# Fitting a minibinder to a dodecin strand and helix

A phenylalanine sits on a helix of the target, beside a strand whose backbone is open to hydrogen bonding. Together they mark the site on this dodecin domain-containing protein from Actinomycetota, and the binder is a 79-residue miniprotein.

Target sequence: MHPTRLGHVEERRPSRVLRPGTMPGEEVVMSDYIERGAIKVIEVIGVSTESFEDAVHQAVAKAAESVRGITGIEVTNLSGQVRDGRISQYRAAVKLAFTVR

Starting binder: MARRRRGRYRYVYILEFDPDSGEFRIPPVEDADDNVRYAEENGYAYEVIPSRRPLSLSERARYIERAIRRVLRRYRRRR

Predicted complex (target, then binder):
């Protein structure tokens, strides 16, 4: 499902993998550590008219309404829309890791 | 390429921009060379943003706005 009318977007890189401790400063590790079990990863795109930081917050906040035990996040992509030479919409693609019950 | 290519930094952010739709994106840093090649092969507009360290979200926002204006000027001249 892609809302863009140009519609050409295909994933070109398979290296977008969420895991703890990948790059310094790029990932926040949550305190929901598990020694055994399973982690599920989903990708959510946060949207904001104000900033990328708010877009990330929206992605996390909305996902938290339906999933529990978020153990980590990774911002995998930044994108948006330009109008009149200015950014009119900010988007952040965020991978969220959480424990499977 | 940036003058610091031989140095220790390798953080190059690539702004990809479709001037027809207004859509833009910045792929992850580790994909930079692939994204430049892809943009050149497909005729997409792009801007290279070199950095010595990972940029914060707010730093990227500032550079993106400037880069978008530069890309639009270059792209318009080719059309």
């Amino acid at each position: 499902m892609h809302p863009t009318r140009l519609g050409h977007v295909e994933e070109r890189r398979p290296s977008r993998v969420l895991r703890p401790g990948t790059m310094p400063g790029e990932e926040v590790v949550m305190s929901d550590y598990i020694e055994r079990g399973a982690i599920k990863v989903i990708e959510v795109i946060g949207v904001s008219t104000e900033s990328f930081e708010d877009a990330v917050h929206q992605a996390v906040a909305k996902a938290a309404e339906s999933v529990r035990g978020i153990t980590g996040i990774e911002v995998t992509n930044l994108s948006g829309q330009v109008r009149d030479g200015r950014i009119s919409q900010y988007r952040a693609a965020v991978k969220l890791a959480f424990t499977v019950r | 390429m940036a003058r610091r290519r031989r140095g220790r930094y390798r953080y190059v952010y690539i702004l990809e921009f479709d001037p027809d739709s207004g859509e833009f994106r910045i792929p992850p840093v580790e994909d930079a060379d692939d994204n430049v090649r892809y943009a050149e092969e497909n005729g997409y507009a792009y801007e290279v943003i070199p950095s010595r360290r990972p940029l914060s979200l707010s730093e990227r926002a500032r550079y993106i706005e400037r880069a978008i204006r530069r890309v639009l000027r270059r792209y318009r001249r080719r059309r």

Every structure here, and every gain, loss or neutral effect, is a computational estimate rather than a measurement.

At the start, the binder's second strand runs along target residues L78 to V82, and its second helix lies against target F52, the phenylalanine in question, and nearby side chains. All replacements are in the binder. Each trial is compared with the working design, the best so far, and is carried forward only if it improves on it.

## Trial 1: R25N + P27R

What happens when the second strand trades an arginine for asparagine and a proline for arginine?

Result: The predicted effect is positive, and both replacements enter the working design. Binder R25 touched target S79; N25 keeps that contact, adds target L18 and hydrogen-bonds to the backbone of target R19. Binder P27 only brushed target N77, whereas R27 lies against target R19 and G21 and also bonds to the R19 backbone, despite the like charges. As the binder resettles, its I26 meets target L78 and its L72 meets target G85. The new bonds may help, but neither replacement can be credited alone.

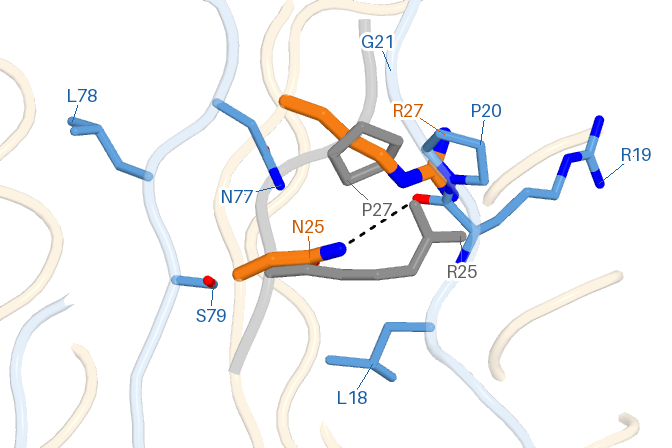
R25N + P27R near target L18, R19, G21 and S79, with old side chains gray, new ones orange and target residues blue. These views use one predicted model apiece and draw its polar contacts as dashes; only those that persist from model to model count as bonds in the text.

## Trial 2: L55F

How does the design respond to an aromatic ring in the loop before the second helix?

Result: The effect is predicted to be negative. Neither leucine nor phenylalanine holds a lasting contact with the target. The binder moves, however, and its L57 loses target E53, so the cost may be indirect.

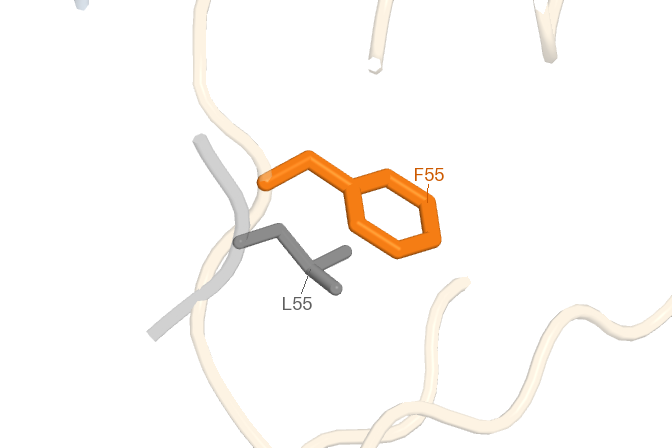
L55F, with no target residue near enough to draw.

## Trial 3: N25V + L57R

What follows from valine in the second strand and arginine early in the second helix?

Result: The predicted effect is strongly negative. Binder V25 retains target S79 but loses L18 and the bond to R19. Binder L57 nestled against target F52, E53 and L78; R57 instead forms a salt bridge with target E27 and touches V75. A charged side chain probably suits that largely hydrophobic patch poorly, though the valine may share the blame.

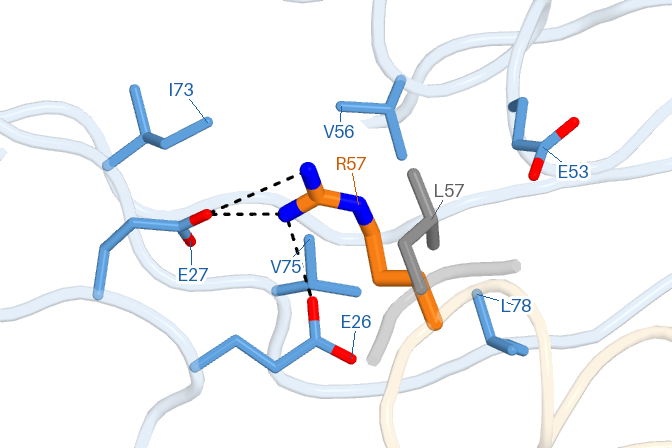
L57R among target E27, E53, V56, V75 and L78.

## Trial 4: A67D

What does aspartate do in place of an alanine midway along the second helix?

Result: Here the predicted effect is negative. Neither residue steadily touches the target. In the altered arrangement, binder R60 gains a hydrogen bond to the backbone of target V75, while binder L57 loses target E53. Aspartate favors helices less than alanine does, which could matter, but the contacts give no clear explanation.

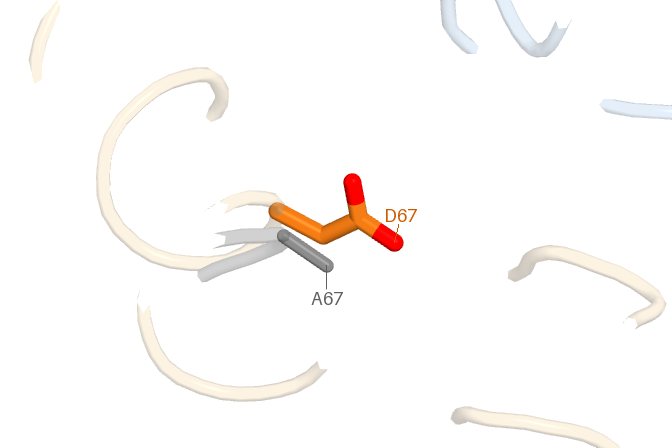
A67D, with no target residue within drawing range.

## Trial 5: F24N + R27Y

Suppose the second strand receives asparagine for phenylalanine and tyrosine for arginine: what then?

Result: The predicted effect is strongly negative, and the binder can no longer be placed reliably. Binder F24 had reached target F52, I87 and the stretch from S79 to V82, with a backbone hydrogen bond to G80. Binder R27 had bonded to target R19. A small polar residue seems a poor substitute for a ring among hydrophobic neighbors, but there are no trustworthy new contacts to separate the two replacements.

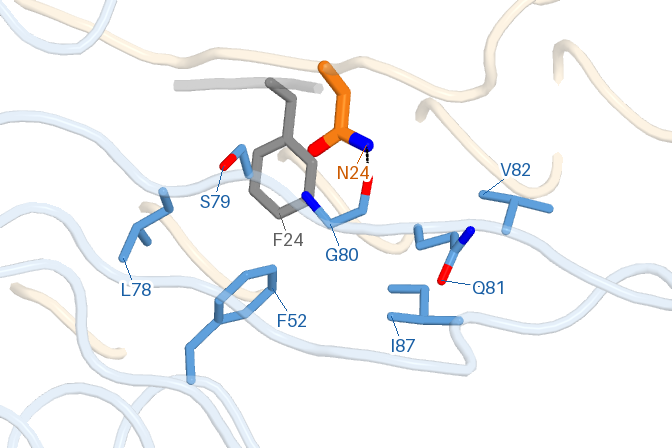
F24N beside target F52, G80, V82 and I87.

## Trial 6: E41K

Does reversing a charge on the first helix matter?

Result: The predicted effect is neutral. The binder shifts, but neither glutamate nor lysine has a steady partner on the target, which may be why either charge is tolerated.

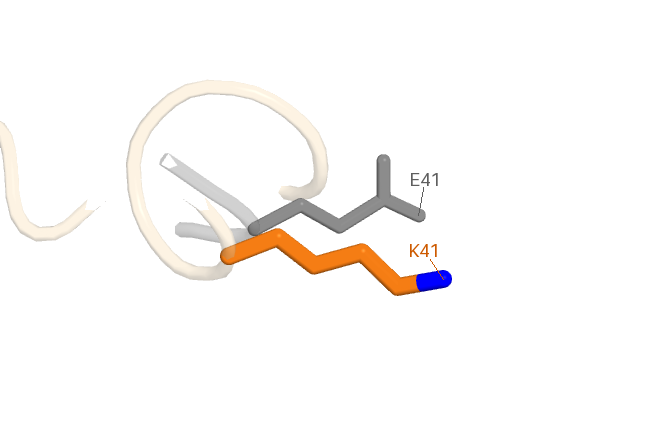
E41K, with no target residue close enough to show.

## Trial 7: Y38D

How does the first helix fare with aspartate in place of tyrosine?

Result: Again the predicted effect is neutral. Binder Y38 rested against target R19, while D38 only grazes target R13 and R19. Either the ring contributes little, or a negative charge near the arginines offsets its loss.

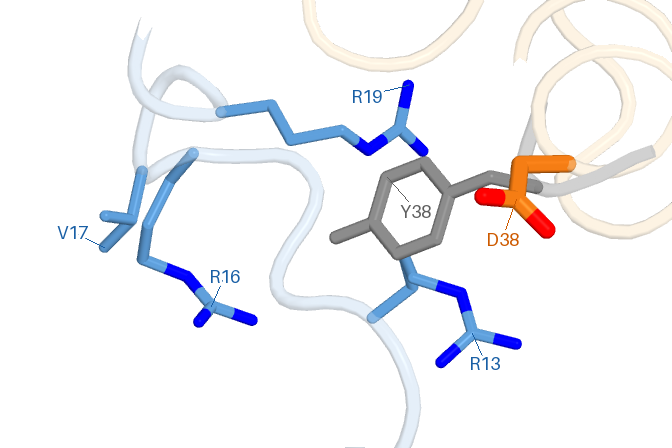
Y38D near target R13, R16, V17 and R19.

## Trial 8: I26F

What comes of exchanging a branched side chain for an aromatic one in the second strand?

Result: The predicted effect is strongly positive, and F26 joins the working design. The backbone hydrogen bond to target L78 persists, although the ring does not keep isoleucine's side-chain contact with it. The gains appear elsewhere: the binder repositions, and its R60 bonds to the backbones of target V75 and T76. The replacement may therefore act by changing how strand and helix sit together against the target.

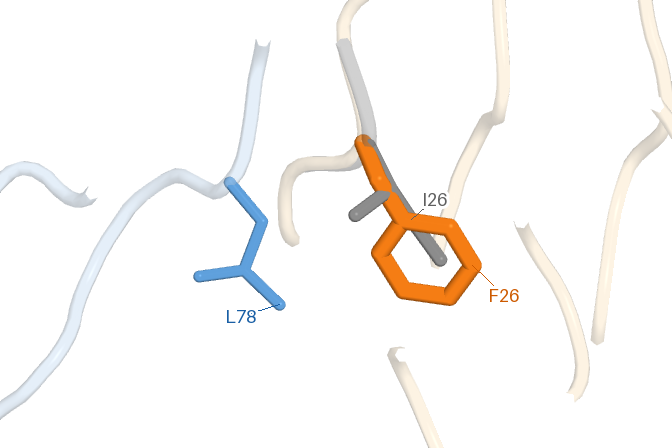
I26F next to target L78.

## Trial 9: F26L + R74A

What if that phenylalanine becomes leucine, and an arginine late in the second helix becomes alanine?

Result: The pair is predicted to be neutral, so F26 stays. Binder L26 keeps the backbone bond to target L78, and A74 gives up only a glancing contact with target T4. Unless the two effects cancel, position 26 does not require an aromatic ring.

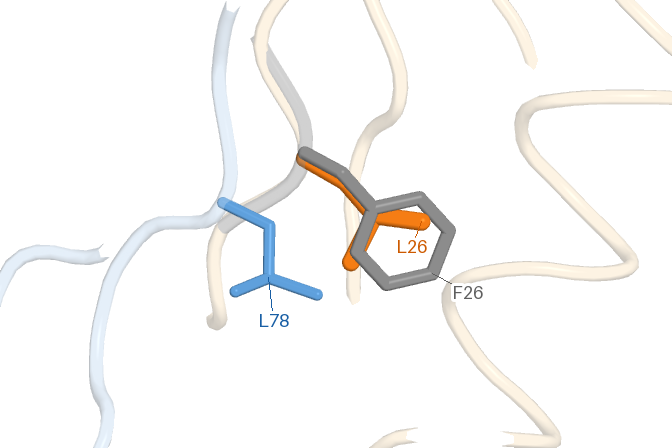
F26L next to target L78.

## Trial 10: V36N

How is a polar replacement for a valine in the first helix received?

Result: Its predicted effect is negative. Position 36 has no stable target contact before or after. Yet the binder moves: its N25 gains a hydrogen bond to target N77, its L57 leaves target F52, and its R60 loses the bond to target T76. Valine may support the binder's own fold and so help position the interface.

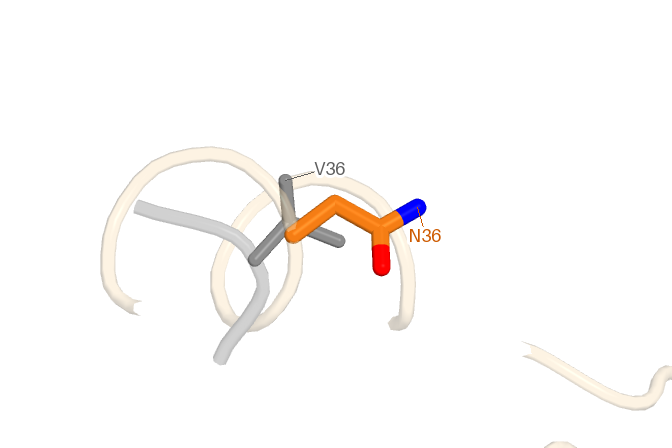
V36N, with no target residue near enough to appear.

## Trial 11: R27K + E47N

What do lysine in the second strand and asparagine in the third strand change?

Result: The predicted effect is neutral. By now binder R27 merely skims target T76 and N77, and K27 does the same. Position 47 stays clear of the target. Binder L57 loses target F52 here too, so that loss alone need not bring a penalty.

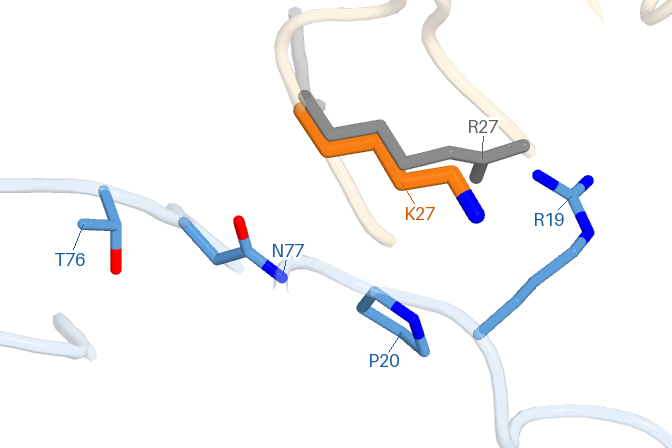
R27K near target R19, P20, T76 and N77.

## Trial 12: F26I + E47K

What happens when isoleucine returns to position 26, along with a charge reversal in the third strand?

Result: Together they have a negative predicted effect. The backbone bond to target L78 survives, and position 47 still has no steady partner. But binder R60 loses its bonds to target V75 and T76, and binder I64 loses target L78. This mirrors trial 8 and points toward the isoleucine, without clearing E47K. Since leucine was tolerated, branching next to the backbone may be what fits less well.

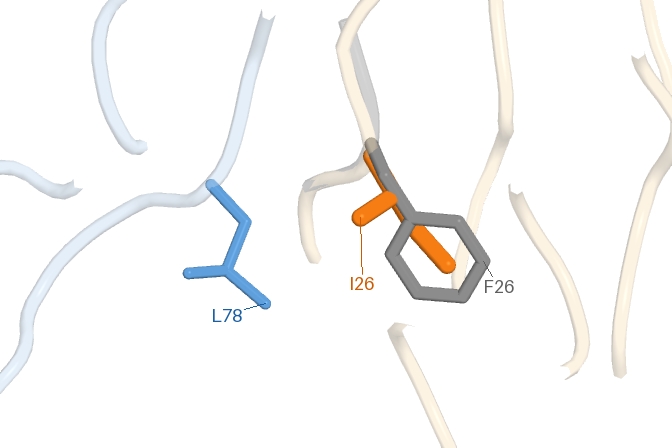
F26I alongside target L78.

## Trial 13: F24V + V71A

How does the design fare with smaller hydrophobic residues in the second strand and second helix?

Result: The predicted effect is negative. Binder V24 keeps the backbone bond to target G80 and touches G80 and V82, but no longer reaches F52, S79, Q81 or I87. Binder A71 loses a faint contact with target L6, and binder N25 gains a hydrogen bond to target N77. Lost coverage at position 24 is the likelier cause: valine preserves the strand pairing but appears too short to fill the space.

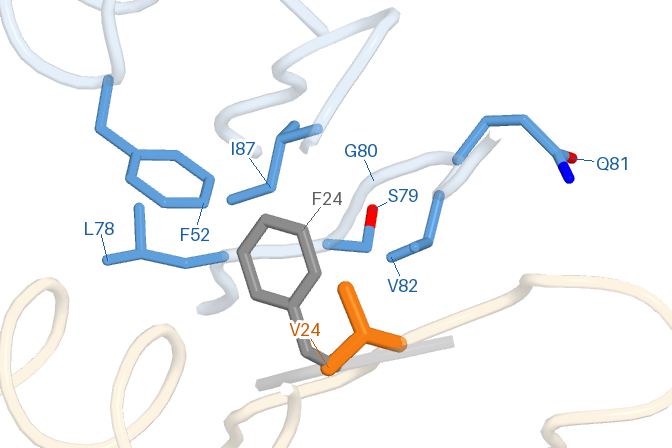
F24V facing target F52, G80, V82 and I87.

## Trial 14: N25I + S58K

What is the effect of isoleucine in the second strand with lysine early in the second helix?

Result: The predicted effect is positive, and the working design takes both. Binder N25 by now touched only target S79; I25 also reaches target L6 and N77, and binder R27 settles against N77. Binder K58, like the serine before it, just brushes target E53. The wider nonpolar contact at position 25 is a plausible cause, though it is not tested alone.

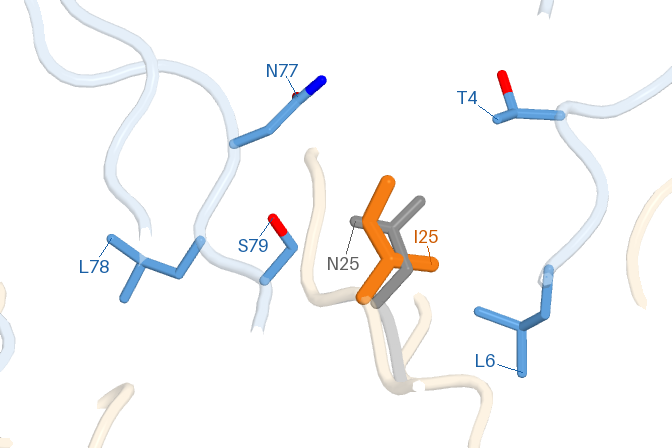
N25I among target T4, L6, N77 and S79.

## Trial 15: S21Q + R60Y

What results from glutamine in the loop before the second strand and tyrosine in the second helix?

Result: The prediction is a large negative effect. Binder Q21 retains serine's backbone hydrogen bond to target Q81. Binder R60 formed a salt bridge with target E26, bonded to the V75 and T76 backbones and lay against L78. Y60 touches target M23 and L78 but makes none of those polar links, and binder R27 slips off target N77. Losing arginine's charge and hydrogen-bond donors probably accounts for much of the drop.

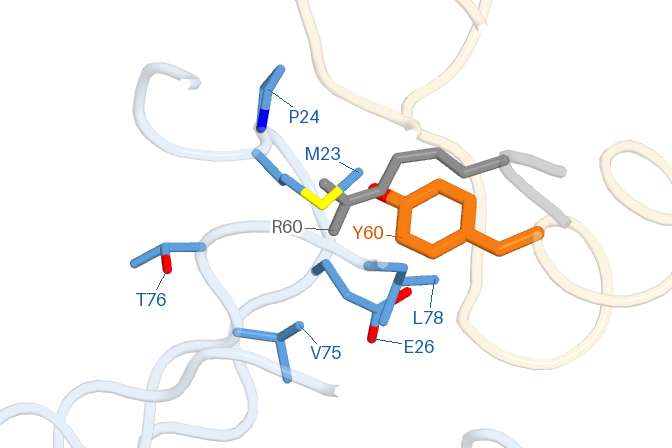
R60Y near target M23, E26, V75, T76 and L78.

## Trial 16: E16K + F17K

How does the first strand take two adjacent lysines?

Result: The predicted effect is strongly negative. Binder E16 touched target L6 and binder F17 touched target V82; neither lysine keeps a steady contact. Binder D20 gains a backbone bond with target D84, but binder S21 loses target Q81 and binder I25 loses target N77. Removing a hydrophobic ring and adding positive charge near an arginine-rich part of the target could both contribute.

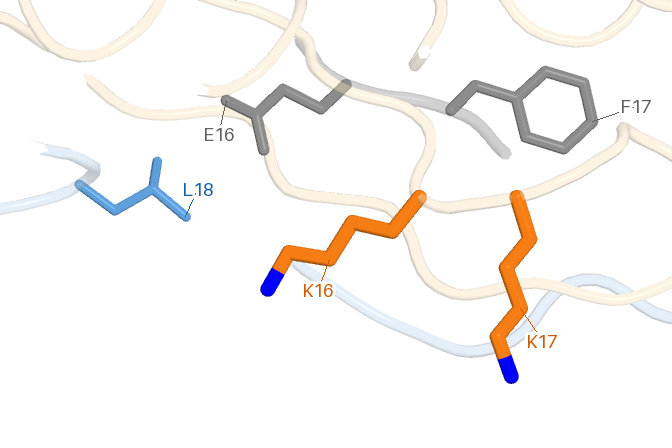
E16K + F17K, with target L18 drawn.

## Trial 17: F17Y + F24S

What happens when phenylalanines in the first and second strands become tyrosine and serine?

Result: The predicted effect is strongly negative, with no dependable placement of the binder. Previously, binder F17 met target V82, and binder F24 spanned from target F52 to V82 and I87. Tyrosine keeps a ring whereas serine removes one, so F24S is the stronger suspect. That fits trials 5 and 13, although each also includes a second replacement.

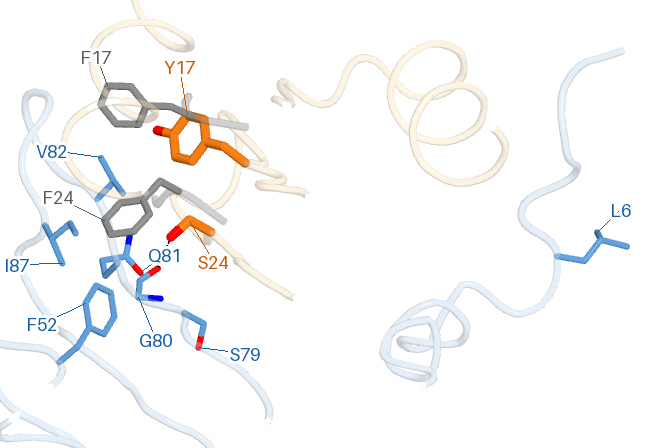
F24S + F17Y near target L6, F52, V82 and I87.

## What this target wants from a binder

The best design comes from trial 14 and carries R25I + I26F + P27R + S58K relative to the start. It is predicted to be far better than the starting binder, with a confidently modelled interface.

Final binder: MARRRRGRYRYVYILEFDPDSGEFIFRPVEDADDNVRYAEENGYAYEVIPSRRPLSLKERARYIERAIRRVLRRYRRRR

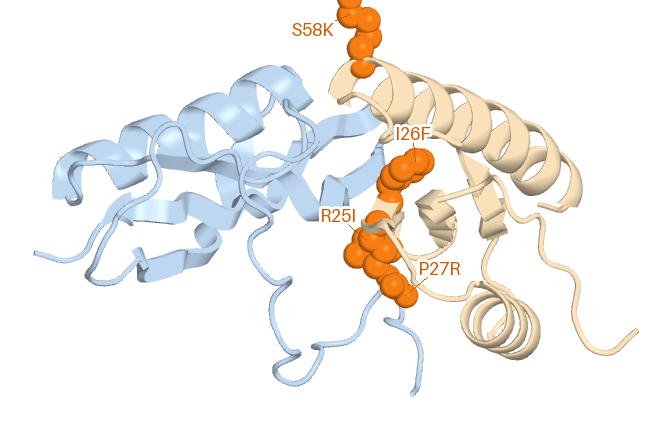
The final complex, with the target pale blue, the binder pale orange and the side chains that differ from the start as orange spheres.

The predictions favor a binder strand that pairs with the target's, through backbone bonds from binder positions 22, 24 and 26 to target V82, G80 and L78. They favor phenylalanine at 24, reaching target F52, V82 and I87, and phenylalanine or perhaps leucine over isoleucine at 26. Isoleucine at 25 suits the surface formed by target L6, N77 and S79, while binder E16 and F17 cover target L6 and V82.

On the second helix, the models place nonpolar binder L57, A61, I64 and I68 over target F52, L78, V82 and I87. They favor arginine at 60, linking target E26 with the V75 and T76 backbones. Binder positions 38 and 41 appear more forgiving, as does lysine at 27.

The predictions disfavor designs with small or polar residues at 24, arginine at 57, tyrosine at 60 or lysines at 16 and 17, though all that evidence comes from paired replacements. They also counsel care away from the interface: L55F, A67D and V36N each lower the predicted quality without steadily touching the target.